Student: This site sets arginines and a lysine around a loop offering leucine, isoleucine and backbone groups. How does a binder suit both charged and greasy surfaces?

Tutor: That is the problem posed by our target, a GNAT family N-acetyltransferase from Paenibacillus. Every structure and outcome here is computed, with nothing measured experimentally.

Student: The target sequence is: MKQQEQVLQLTIEPVHKGNWETALDLEVHPSQREWVPTVAESLASAYIRPDDEQIDPYAVYINGVMVGFFYYSYTPGSRDNYWICGFFIDKLYQRQGYGTKVFAACIDELRAQFPECGVIHLTVHEDNKVAQRFYRKRGFLDTGIVREEAREIVFRLTLWRELSV

The starting 90-residue minibinder is: DEFVKDILEELKEIIEKYFTEEEKEVLLEIKKKLEELVKKYENGEGDDDDEDEADEIFKKMLKYVNKNNPDLLEKFMDILQGIQNWIQQQ

Tutor: Binder helices 3 and 4 make most of the contact. Swaps are always in the binder, and each design is compared with the best so far, the reference.

Student: Take L62→F in helix 3, with D78→E and G82→L in helix 4. Tighter or looser?

Tutor: Much tighter, by prediction, so this becomes the reference. L62 only grazes target D142 and T143, whereas F62 rests against T143, I145 and R156. L82 reaches target W160, while G82 merely brushes R161. E78 gives up aspartate's salt bridge to target R156 and hydrogen bond to T158. Added nonpolar contact may outweigh that loss, but the pose also shifts, and no swap can be credited alone.

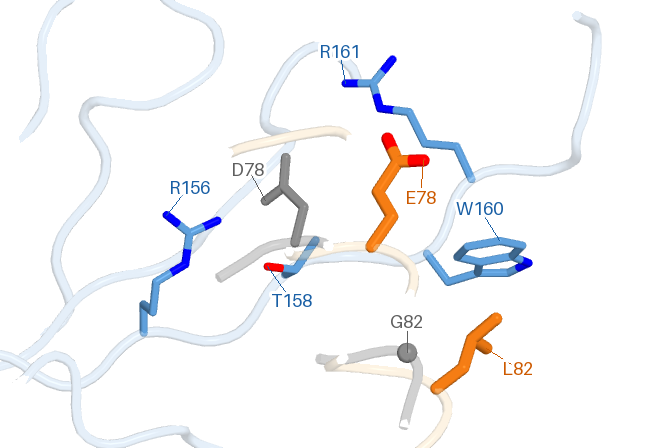
D78→E and G82→L near target R156, T158, W160 and R161, with old side chains gray, new ones orange and target residues blue. Here and below, any dashes link polar atoms that lie close in one sampled model; only those that persist from model to model count as bonds in the text.

Student: True or false: D55→S in helix 3 with Q88→R in helix 4 loosens binding.

Tutor: True, the predicted loss is large. S55 still touches target R136 but loses aspartate's salt bridge. Q88 lies against target K137; R88 hydrogen-bonds to its backbone and touches G139. Removing an acid and adding a base plausibly suits this positive patch poorly.

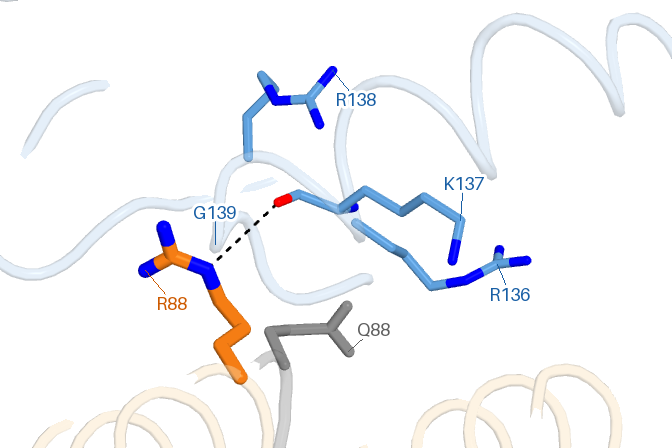
Q88→R beside target R136, K137, R138 and G139.

Student: What affinity change is expected from M77→L and N85→Q, both in helix 4?

Tutor: A large decrease. In the reference, M77 leans on target R156 and N85 skims G139. The variant cannot be placed reliably, so contacts don't explain why such mild swaps cost so much.

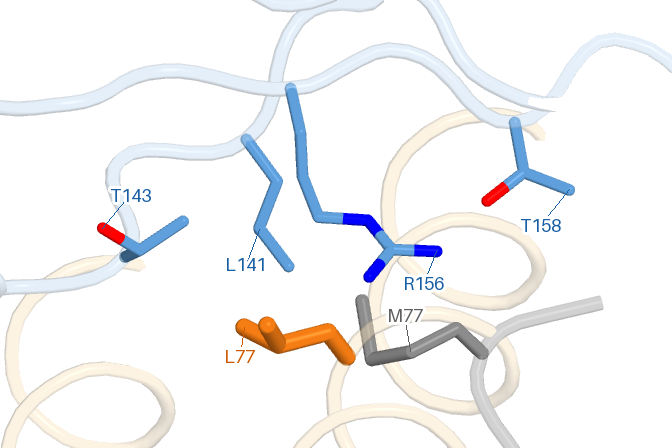
M77→L near target L141, T143, R156 and T158.

Student: With E74→L, M77→F and Q88→R, all in helix 4, would the binder hold more firmly?

Tutor: No, far less firmly in the prediction, and its position is uncertain. E74's salt bridge to target R156 is impossible for leucine, and a rigid ring replaces the flexible methionine against that arginine. Lost charge pairing may outweigh relief from E74's closeness to target D80.

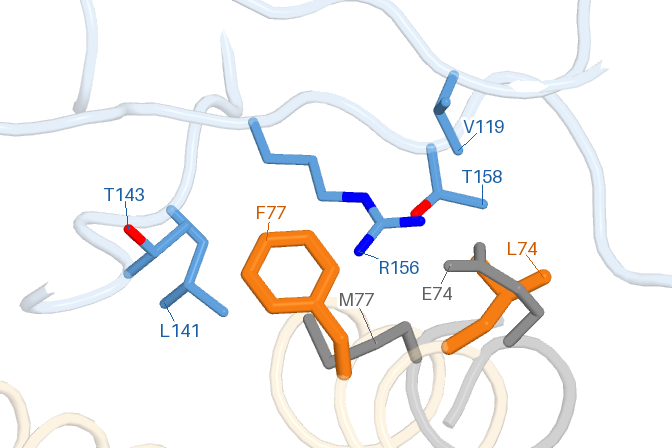
M77→F and E74→L near target L141, T143, R156 and T158.

Student: Is binding lost with F58→Y and K63→T in helix 3, plus E78→T?

Tutor: Yes, predicted binding falls steeply, with no trustworthy pose. F58 sits on target L141, while K63 and E78 make only glancing contact. Tyrosine's hydroxyl might disturb that greasy pairing, but the swaps cannot be separated.

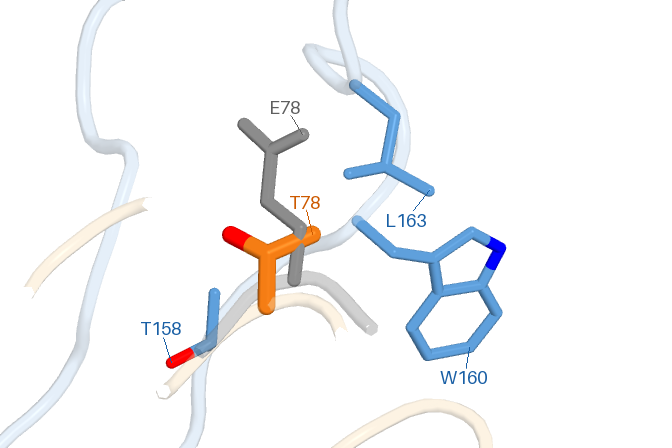
E78→T near target T158, W160 and L163.

Student: Does I7→V in helix 1 with Q84→Y in helix 4 bind more tightly or more loosely?

Tutor: Far more tightly, as modelled, and both swaps join the reference. Q84 touches target G139 and L141 and hydrogen-bonds to R136's backbone. Y84 covers G139, F140 and L141, bonding to F140's backbone instead. Binder E78 also gains a salt bridge to target R79. A ring with a polar tip seems suited to this loop. Neither residue at position 7 has steady target contact, so tyrosine is the likelier cause, though it isn't tested alone.

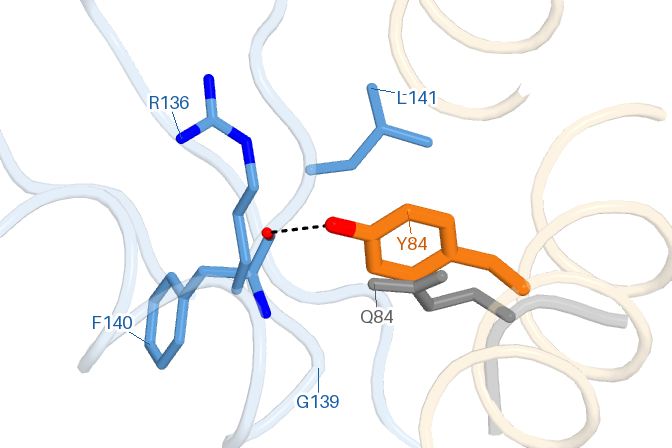
Q84→Y beside target R136, G139, F140 and L141.

Student: True or false: F58→N with F62→L, in helix 3, weakens binding.

Tutor: True, and the computed drop is large, leaving no dependable placement. This removes the rings lying on target L141 and on T143, I145 and R156. Polar asparagine and smaller leucine probably cover that surface less well.

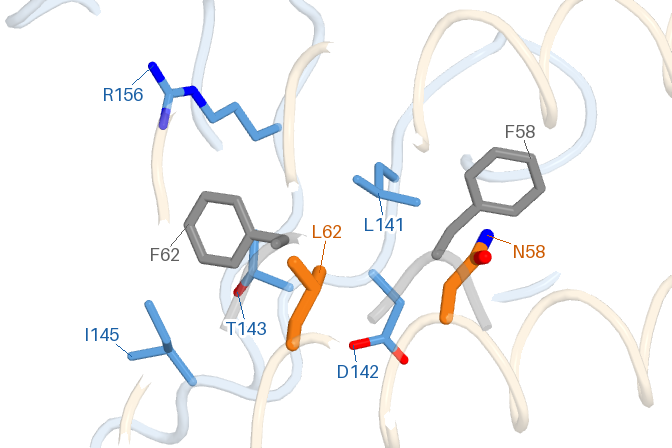
F62→L and F58→N near target L141, T143, I145 and R156.

Student: What should we expect of affinity with K63→S in helix 3 and Q81→E in helix 4?

Tutor: A sharp predicted decrease, with the pose unresolved. K63 hardly meets the target, but Q81 hydrogen-bonds to the backbone at target G139 and T158. Glutamine can donate hydrogen bonds to backbone carbonyls and charged glutamate cannot, which may explain it.

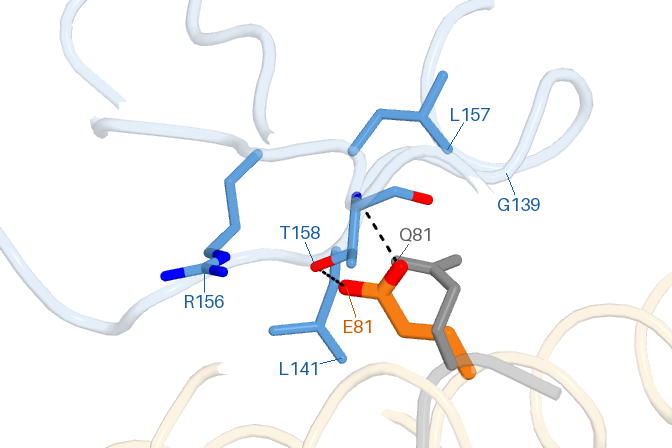
Q81→E near target G139, L141, L157 and T158.

Student: Would K59→R and Y64→E in helix 3, with Q88→R, give a firmer hold?

Tutor: No, a much weaker one is predicted, without a reliable pose. In the reference, K59 forms a salt bridge with target D142 and touches G144, Y64 has no steady target contact, and Q88 now rests on target R136. Arginine there might be repelled, but the cause stays open.

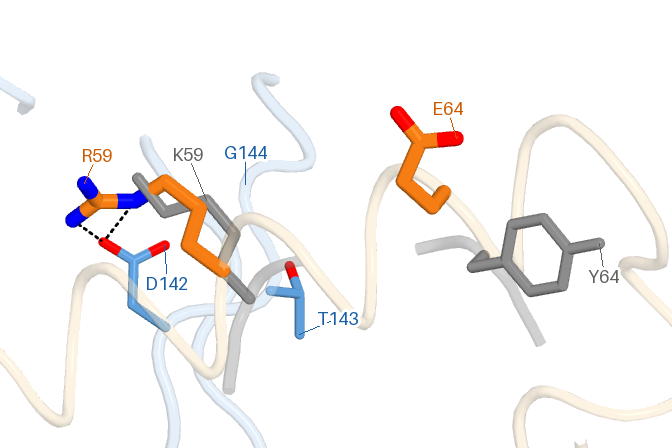
K59→R and Y64→E, with target D142, T143 and G144.

Student: Does binding decline with K59→Y and N85→L?

Tutor: Yes, greatly, according to the prediction, and the binder's location is unclear. Tyrosine cannot replace lysine's salt bridge to target D142, a plausible cost. N85 only skirts target G139, so contacts say little about that swap.

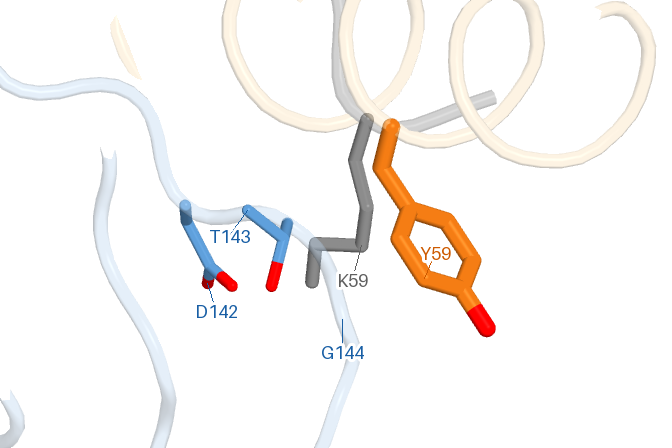
K59→Y, laid onto the earlier design's pose, near target D142, T143 and G144.

Student: And K59→R with D71→E and Q88→R, the latter pair in helix 4: tighter or looser?

Tutor: Much looser, by prediction. R59 keeps the salt bridge to target D142 and adds contact with T143, while position 71 has no steady contact either way. R88 largely withdraws from target R136, and binder E51 loses its salt bridge to R133, although E78 gains one to R161. Keeping the charge at 59 does not guarantee the outcome.

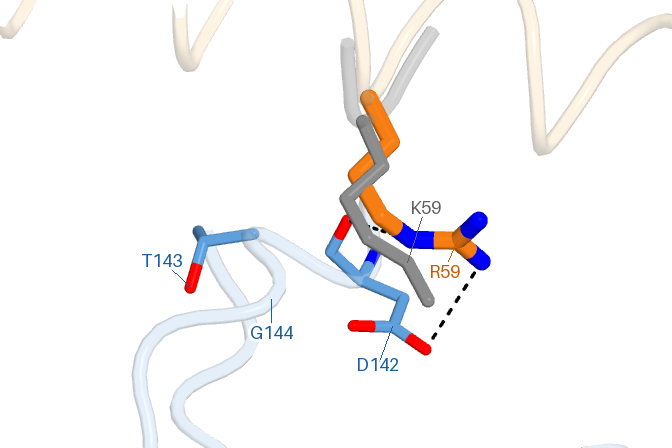
K59→R beside target D142, T143 and G144.

Student: True or false: K59→T with K63→L binds less tightly.

Tutor: True, far less in the model. T59 hydrogen-bonds to the backbone of target D142 but lacks lysine's salt bridge and contact with G144. L63, like K63, just brushes T143 and G144. The short, neutral threonine is the more obvious suspect.

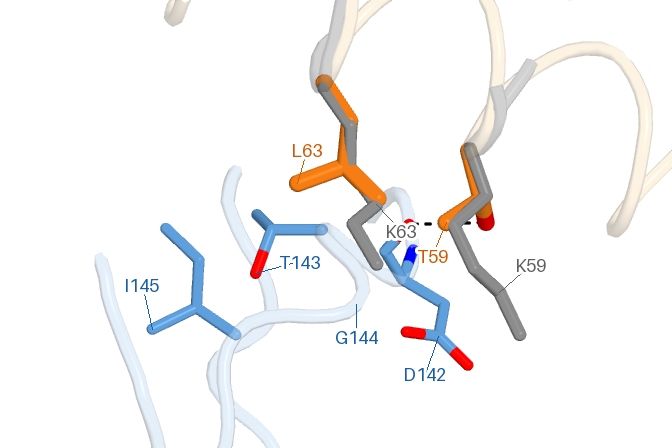
K59→T and K63→L near target D142, T143, G144 and I145.

Student: What is the expected affinity change for T20→N, in a binder loop, with K59→R?

Tutor: A large decrease, with no convincing pose. T20 makes no steady target contact, and arginine could still pair with target D142, so contacts don't explain this. Arginine's bulkier tip or a change in the binder's fold might matter.

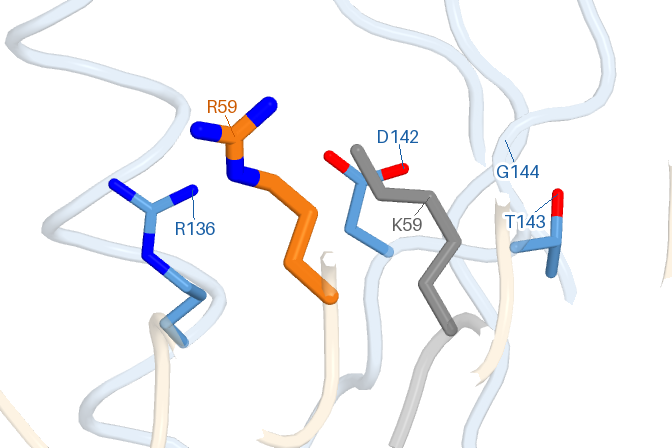
K59→R near target R136, D142, T143 and G144.

Student: Would D55→H, M77→K and Q81→M grip more firmly?

Tutor: No, the modelled grip is far weaker and the placement doubtful. Histidine removes the acid paired with target R136. Lysine adds positive charge where M77 lightly touches target L141, R156 and T158. Methionine lacks the amide with which Q81 bonds to target backbone. Any of these could hurt.

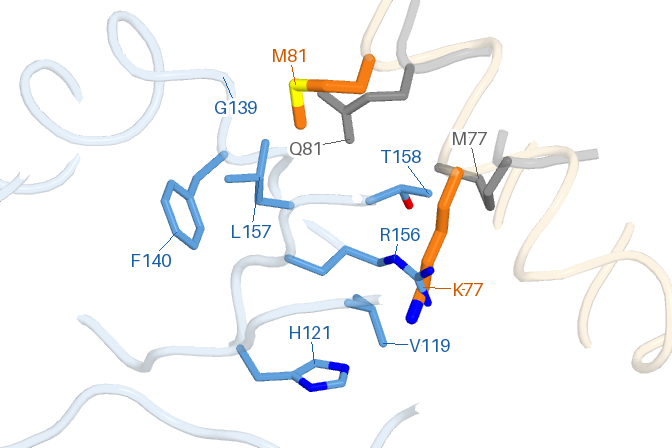
Q81→M and M77→K, laid onto the earlier design's pose, near target G139, F140, R156 and T158.

Student: Is binding lost with K59→E and M77→P?

Tutor: Yes, the prediction shows a steep decline and no settled pose. Glutamate would face target D142 with like charge, and proline may disrupt helix 4.

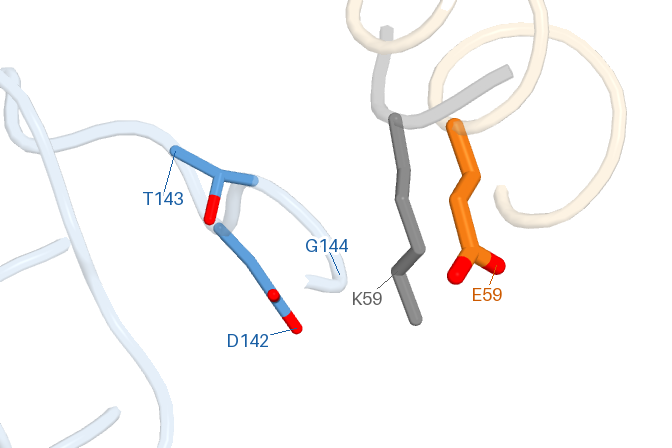
K59→E, laid onto the earlier design's pose, near target D142, T143 and G144.

Student: Which design is best overall?

Tutor: The one carrying I7→V, L62→F, D78→E, G82→L and Q84→Y. It is predicted to bind far better than the start, with a confidently modelled interface.

Its sequence is: DEFVKDVLEELKEIIEKYFTEEEKEVLLEIKKKLEELVKKYENGEGDDDDEDEADEIFKKMFKYVNKNNPDLLEKFMEILQLIYNWIQQQ

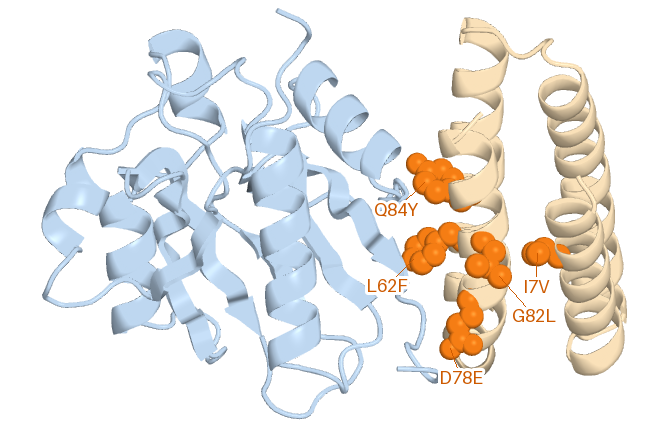
The final complex, with the target pale blue, the binder pale orange and side chains that differ from the start as orange spheres.

Student: So what does this target want?

Tutor: The predictions favor aromatic rings along its loop: binder F58 on target L141, F62 on T143, I145 and nearby R156, and Y84 across G139 to L141. They favor binder Q81's amide for backbone hydrogen bonds, K59 against target D142, and acids facing target arginines: E51 with R133, D55 with R136, and E74 and E78 with R79. They disfavor designs that shrink those rings, drop those charge pairs, replace K59, M77 or Q81, or put arginine at 88. Since swaps always come in combination, each preference is an inference.